# Mutations in a minibinder modelled against a rubrerythrin diiron-binding domain

The starting design is a 71-residue minibinder whose two helices lie against a rubrerythrin diiron-binding domain-containing protein from Clostridiaceae. All structures and binding effects described here come from computation rather than experiment.

Target sequence: MDIYEIAMKMEKEGEQYYKEQMKKTESKGIKNIFKMMAEDEKKHYEIIKNIKENFFDCNSEINMEDVDTIFSKRLDRNTSYENETNEDFLYAKINISETIKAYKHALELEKETIDFYQKQVDNAKNECDKKIFERLIIEEKKHYQAIDNMIDHVTKSERWLEDARFNHLEDF

Starting design: SELEELKEQYKEAQKKIKQLQDQSDDAIAEAAMAGKGSEEAKELEEEIKYNAREMAKYLKRAERLKRLINQ

A model of the two together, with the target as the first chain:
Amino acid sequence: MDIYEIAMKMEKEGEQYYKEQMKKTESKGIKNIFKMMAEDEKKHYEIIKNIKENFFDCNSEINMEDVDTIFSKRLDRNTSYENETNEDFLYAKINISETIKAYKHALELEKETIDFYQKQVDNAKNECDKKIFERLIIEEKKHYQAIDNMIDHVTKSERWLEDARFNHLEDF
Amino acid sequence: SELEELKEQYKEAQKKIKQLQDQSDDAIAEAAMAGKGSEEAKELEEEIKYNAREMAKYLKRAERLKRLINQ
């Protein structure tokens, strides 16, 4: 496969992974993050396809939306949360550990994509390709940072839960 | 019956745990998007911490109820 086919495959696999993560959560906020990331990966796929097929005008402005705009949308948390779970609370804790593992896998995918695009930047024969891959790196790094932040907050939440649940020396 | 009342209380505890988990997940998503060190992220972290403490209370309650149901 040439470099464009490799990039398209990476973007497609990323899109599919984020769509799968959307289905594994009932959180509207987490679904929205993965939906936005999947949409970004799909856009990246189409950009690379157009370059490969010589349909991309290198003199046109690269129209990628600012990731801050995409990520600045606020959740509507006025919704009543629906409830039915299984009976076993230990499975809820196990599901948090599997969630962290899945998010760490997403970080590995993003790092592989970033590293691949950085090689294309380093080896670029023209300024157009360099600018495109540099812009894609910026967007994939925003994905990386958002997921890394989610892992941090999930980890803190689990620690706070365990401290409150099993530390009988605290006045709570 | 007393057993049916215990089972109803157990279901209510599970409902609260699920609600708190979902609320916490939404706060985590917002905190992740707000950026590290922002005032919004710090406020959301306090919400996540509060939800964790509330979850611990309902988890302890549910465990006690399950033991009583299984007697």

On binder helix 1, I28, A29, A32 and M33 meet a largely nonpolar target surface that includes I30, I33, F71, M150 and V154. Binder D26 forms hydrogen bonds around the target's S27 loop. Helix 2 runs along target H153, W160 and L161, with salt bridges to target R74, R77, K156 and R165. Each variant is compared with the reference, the best design up to that point, which is initially the starting design.

## M55F and E63D

Mutating M to F at position 55 and E to D at position 63 is computed to be unfavorable, and the reference stands. Binder F55 keeps the methionine's contact with target L161 and adds Y91. Binder D63, one methylene shorter than glutamate, loses the salt bridge to target R165. That shorter reach is a plausible cause, although the bulk of the new ring may also contribute.

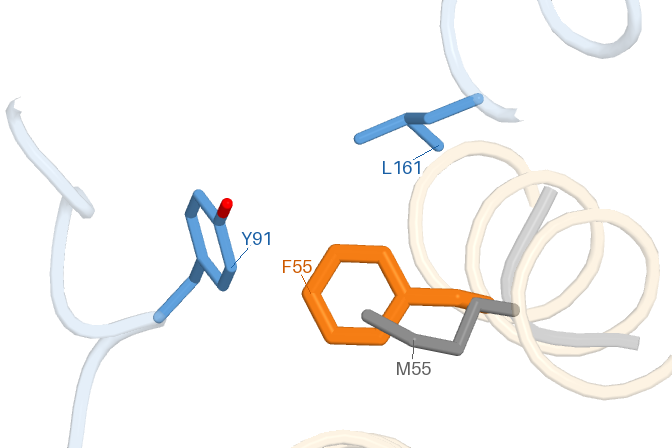
M to F at position 55 beside target Y91 and L161, with the old side chain gray, the new one orange and target residues blue. Only one of the repeated predictions is pictured each time, with dashes for its possible hydrogen bonds; some don't hold up in repeat predictions, and the text doesn't count them.

## E45D and K49I

The variant with E to D at position 45 and K to I at position 49 scores below the reference and is dropped. Binder D45 retains the salt bridge to target K156, no longer sits near the like-charged D152, hydrogen-bonds to H153 and touches W160. Binder I49 rests on target W160 as lysine did. These seemingly sound contacts do not explain the result.

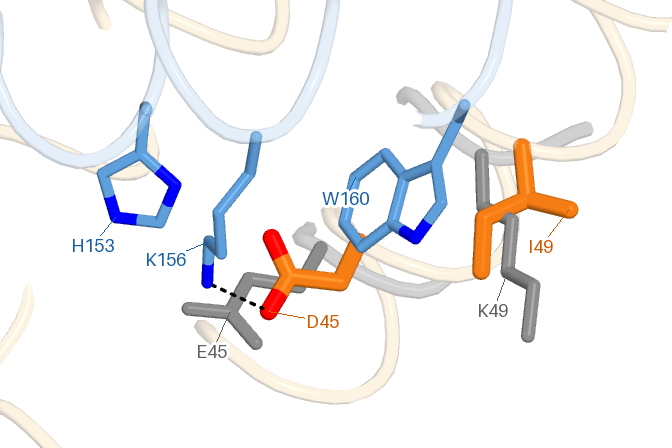
E to D at position 45 and K to I at position 49, with target H153, K156 and W160.

## D25Q and A41E

Changing D to Q at position 25 and A to E at position 41 gives a predicted gain, and both mutations enter the reference. Binder Q25 lies against target S27 and I30 as aspartate did, but brings no charge to that partly nonpolar spot. On helix 2, binder A41 had no persistent partner, whereas E41 reaches target H153, lying against it and forming a hydrogen bond. Either the charge removal or the new bond could be responsible.

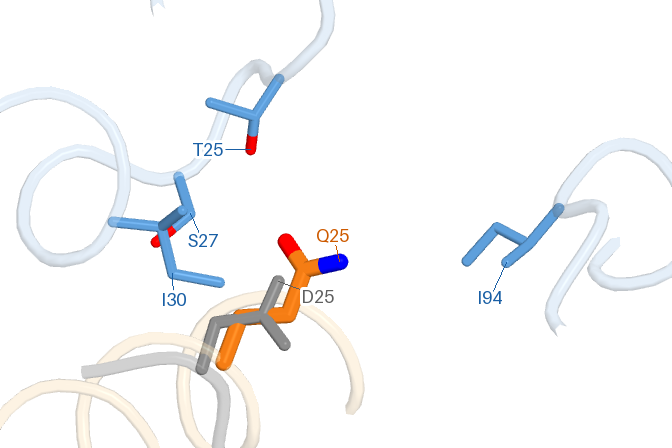
D to Q at position 25, with target T25, S27, I30 and I94.

## K49R and R53E

K to R at position 49 with R to E at position 53 is computed to be about neutral, so neither is kept. Binder R49 offers target W160 another long, positive side chain. Binder E53 settles against target A164, which arginine only grazed, without evident benefit.

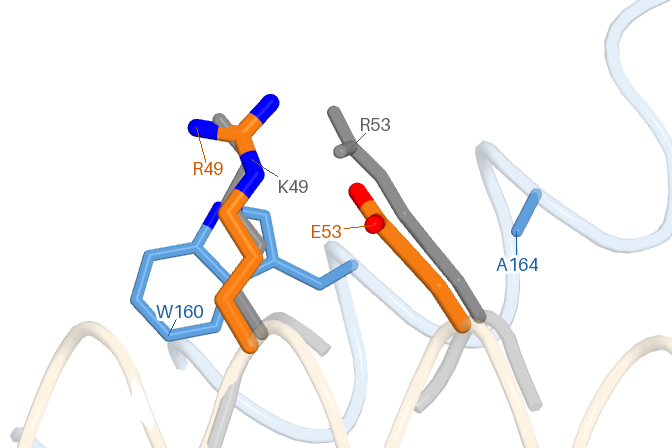
K to R at position 49 and R to E at position 53, with target W160 and A164.

## I28M and M55W

A large predicted loss follows I to M at position 28 and M to W at position 55, and the pair is discarded. Binder M28 keeps target H153 and V154 and extends to S157. Binder W55 retains target L161 but loses Y91, which methionine touches in this reference. The salt bridge from binder K18 to target E26 also disappears, as does the contact of binder Q25 with target I30. These distant changes suggest that the longer chain or the bulky indole shifts the binder's seating.

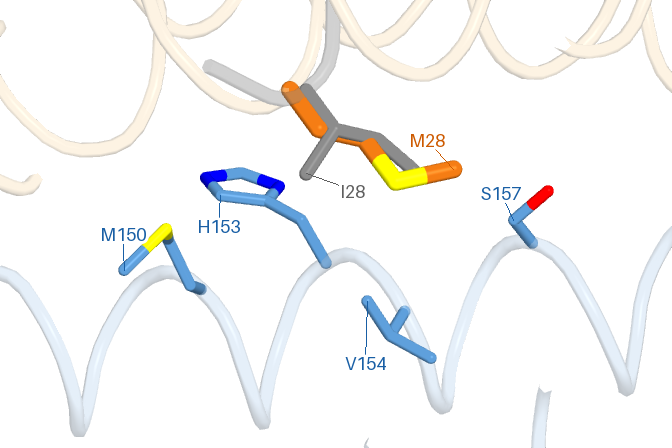
I to M at position 28, with target M150, H153, V154 and S157.

## A32G and I48K

With A to G at position 32 and I to K at position 48, the design scores below the reference, which is retained. Binder G32 preserves the backbone hydrogen bond to target N149 but lacks the methyl group that sat against N149 and M150. Binder K48 keeps target W160 and gives up S157 for contact and a hydrogen bond with H153. Both mutations remove nonpolar packing, which the new bond apparently cannot replace.

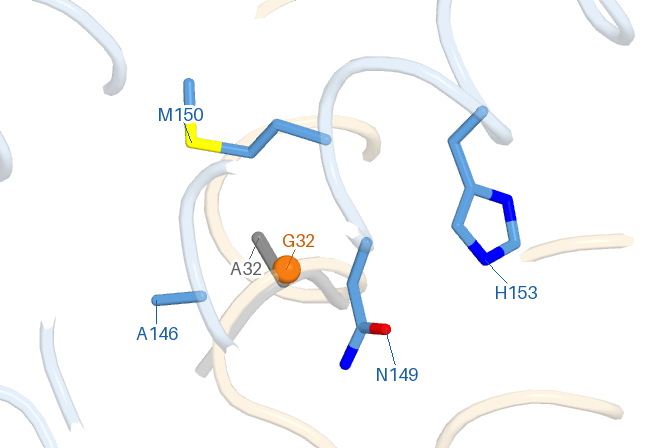
A to G at position 32, with target A146, N149, M150 and H153.

## D26V and E40R

D to V at position 26 together with E to R at position 40 is computed to be unfavorable and is not adopted. Binder D26 hydrogen-bonds to target S27, Y81 and the G29 backbone. Valine cannot make these side-chain bonds and touches only target R77, while neighboring helix 1 contacts also lapse. Binder position 40 has no lasting partner in either this reference or the variant, so the lost polar anchor is the likelier cause.

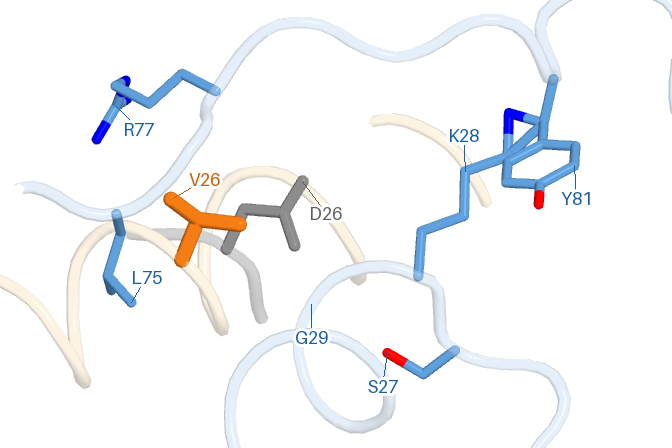
D to V at position 26, with target S27, K28, G29, L75, R77 and Y81.

## Q14N and M55I

The design scores level with the reference after Q to N at position 14 and M to I at position 55, and neither carries forward. Both amides at binder position 14 merely brush the target around D88. Binder I55 keeps target L161 and loses Y91, suggesting that the Y91 contact is dispensable and an aliphatic side chain suffices.

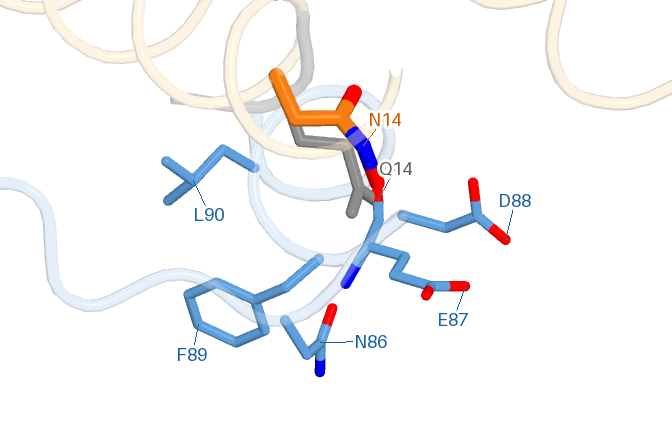
Q to N at position 14, with target N86 through L90.

## A29F and A32M

Introducing A to F at position 29 and A to M at position 32 is computed to be strongly unfavorable, leaving the reference in place. Binder F29 keeps target I33 but exchanges G29 and I30 for M36 and L75. Binder M32 touches target A146 and M150 but loses the backbone hydrogen bond to N149. The bond from binder D26 to target S27 breaks too. The larger side chains probably prevent the close approach that alanines allow helix 1.

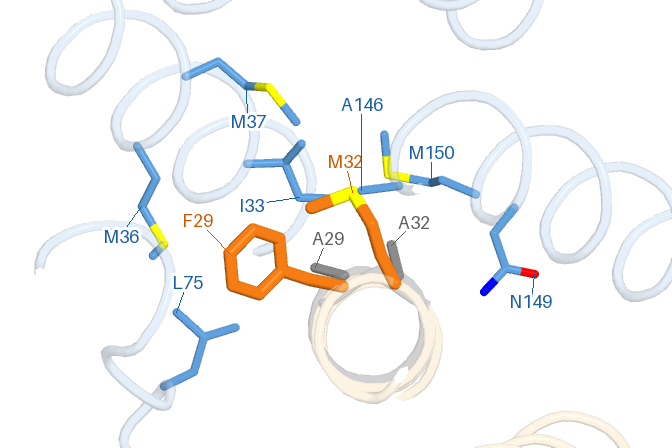
A to F at position 29 and A to M at position 32, with target I33, M36, L75, A146, N149 and M150.

## Y10F and E47R

Y to F at position 10 and E to R at position 47 produce no clear predicted change and are set aside. Either ring at binder position 10 only skims the target. Binder R47 replaces a salt bridge to target R77 with a pairing of like charges. The lack of a penalty suggests that this bridge contributes little, perhaps because water screens the charges.

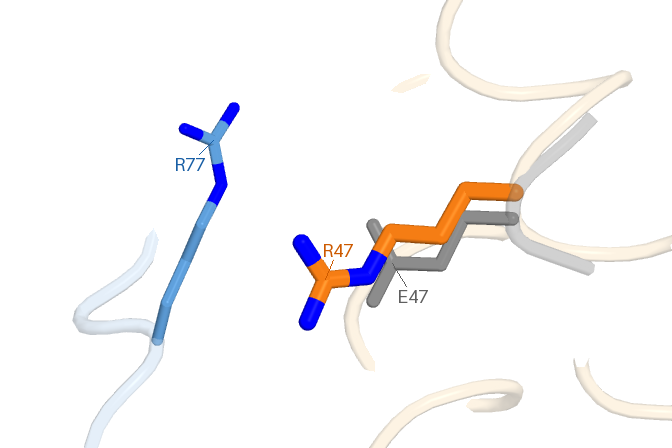
E to R at position 47, with target R77.

## D22I and A56G

The variant carrying D to I at position 22 and A to G at position 56 scores above the reference and replaces it. Binder D22 touched target Y81, whereas I22 lies against target E26, an acidic neighbor that may suit an uncharged side chain better. Binder G56 largely gives up alanine's contacts with target A164 and R165. However, binder I48, A52 and R53 gain contacts with target H153, S157 and A164, respectively, so removing the methyl may let helix 2 settle closer. The two effects cannot be separated.

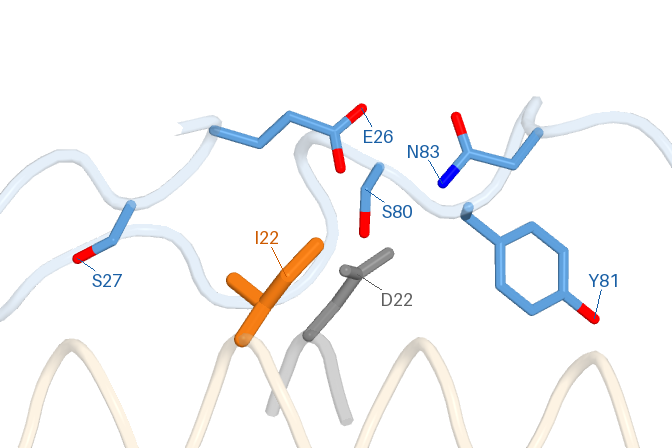
D to I at position 22, with target E26, S27, S80, Y81 and N83.

## K49R and R53E with I22 and G56

On the updated reference, K to R at position 49 and R to E at position 53 are again computed to be neutral and are not retained. The two binder positions stay on target W160 and A164, and the backbone bond from binder A32 to target N149 lapses without apparent cost. Target A164 is uncharged, which may explain why either charge serves beside it.

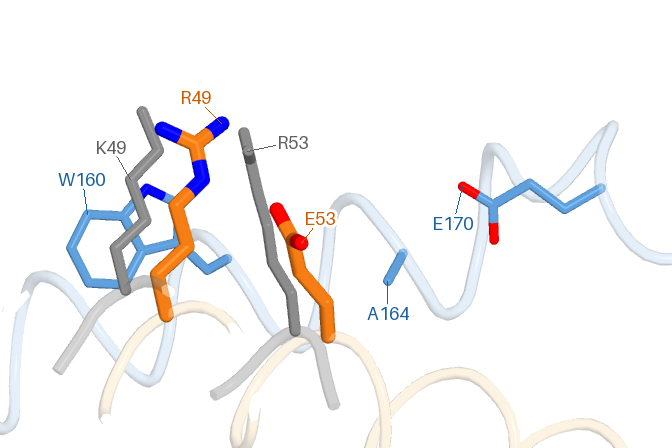
R to E at position 53 and K to R at position 49, with target W160, A164 and E170.

## K18R and L59I

Neither a predicted gain nor a loss comes from K to R at position 18 and L to I at position 59, so the reference holds. Binder R18 conserves the salt bridge to target E26 while trading N83 for E84 and F89. Binder I59 meets target L161 and R165 just as leucine does.

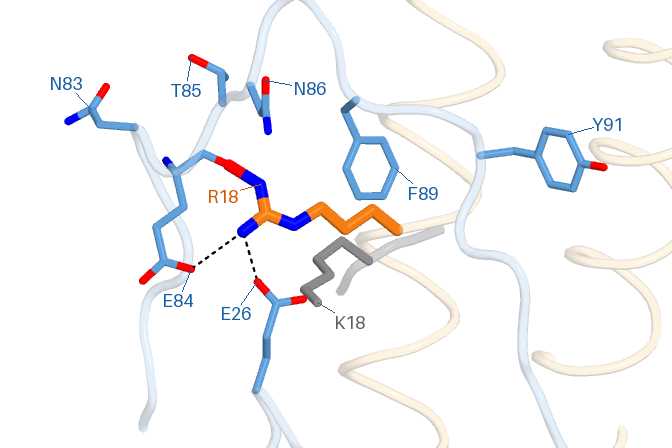
K to R at position 18, with target E26, N83, E84 and F89.

## I28N and E30N

Mutating I to N at position 28 and E to N at position 30 scores far below the reference, and both are rejected. Binder N28 hydrogen-bonds to target S157 and still touches H153, but abandons the nonpolar M150 and V154. Binder N30 exchanges the salt bridge to target R77 for contact with L75 and a hydrogen bond to its backbone. The recently gained helix 2 contacts vanish as well. Placing an amide in a hydrophobic site is probably costly, though the lost bridge may share responsibility.

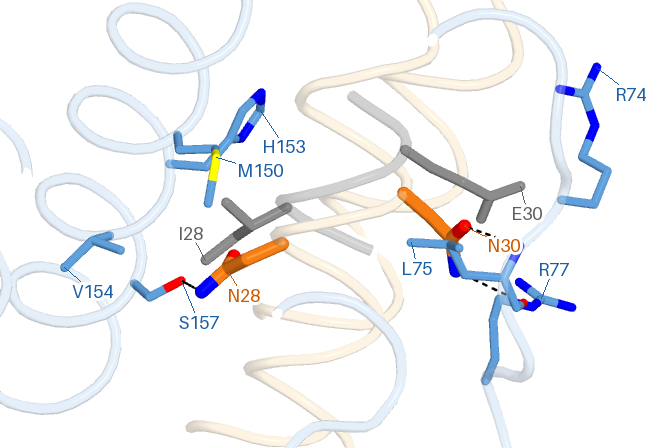
I to N at position 28 and E to N at position 30, with target L75, R77, M150, H153, V154 and S157.

## R53E and L59I

R to E at position 53 combined with L to I at position 59 scores on a par with the reference, which remains. Binder E53 still touches target A164, and binder I59 keeps target L161 and R165. Neither site appears sensitive to these exchanges.

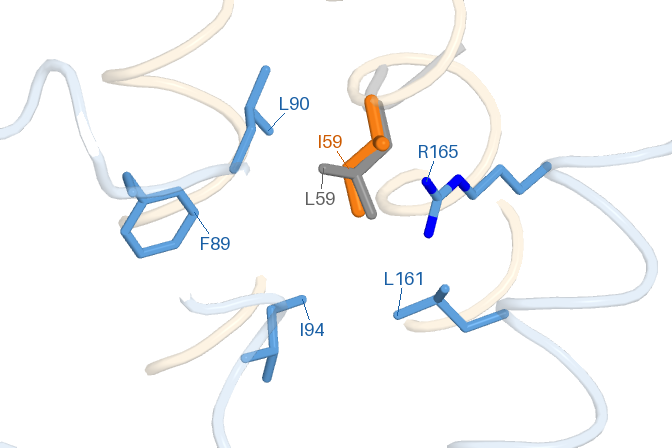
L to I at position 59, with target F89, L90, I94, L161 and R165.

## K15R and K49R

The computed effect of K to R at positions 15 and 49 is negligible, and both lysines stay. Binder position 15 shifts from a glancing contact with target T85 to one with N83, while binder R49 remains on target W160. The larger guanidinium groups find no new charged partner.

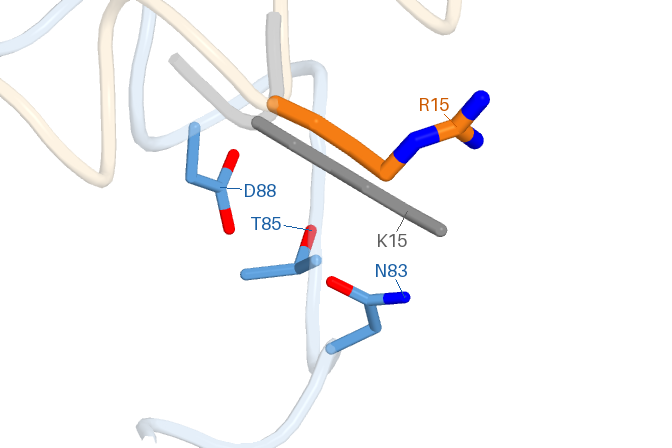
K to R at position 15, with target N83, T85 and D88.

## K18R and K49R

K to R at positions 18 and 49 leaves predicted binding essentially unchanged and is not carried forward. Binder R18 maintains the salt bridge to target E26 but loses N83, and binder R49 again lies on target W160. Lysine and arginine appear interchangeable at both sites.

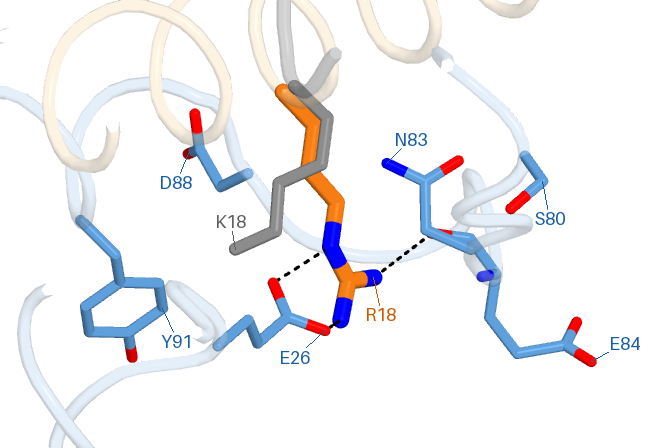
K to R at position 18, with target E26, N83, E84 and Y91.

## Final design

The best design combines D to I at position 22, D to Q at position 25, A to E at position 41 and A to G at position 56. It scores above the starting design, and its interface is predicted with confidence.

Final sequence: SELEELKEQYKEAQKKIKQLQIQSQDAIAEAAMAGKGSEEEKELEEEIKYNAREMGKYLKRAERLKRLINQ

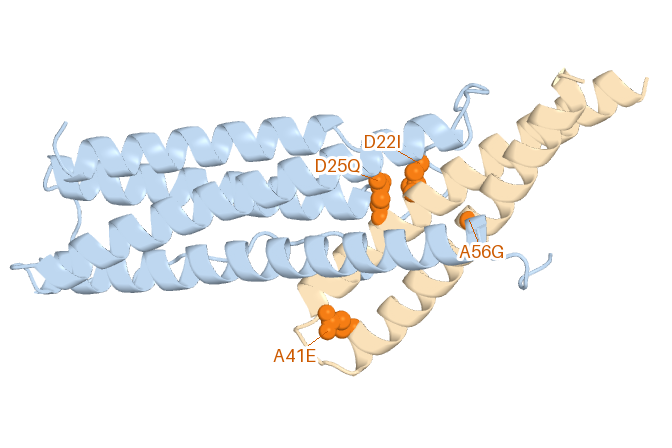
The final complex, with the target pale blue, the binder pale orange and side chains that differ from the start as orange spheres.

## What the predictions favor

Because mutations come in pairs, preferences at single positions are inferences. On binder helix 1, the predictions favor isoleucine at 28 against target M150, H153 and V154, with alanines at 29 and 32 for close packing. They also favor aspartate at 26 to hydrogen-bond with the target's S27 loop, glutamate at 30 facing target R77, and uncharged residues at 22 and 25.

On binder helix 2, the favored pattern is glutamate at 41 reaching target H153, isoleucine at 48 on target W160, an aliphatic residue at 55 on target L161, and glycine at 56. The glutamates at 45 and 63, paired with target K156 and R165, are best left at full length. Binder positions 10, 14, 15, 18, 47, 49, 53 and 59 tolerate at least one substitution without a predicted gain.

The changes to avoid are those found in the large predicted losses: enlarging binder positions 29 and 32, replacing I28 with methionine or asparagine, removing the charge at 30, and placing tryptophan at 55.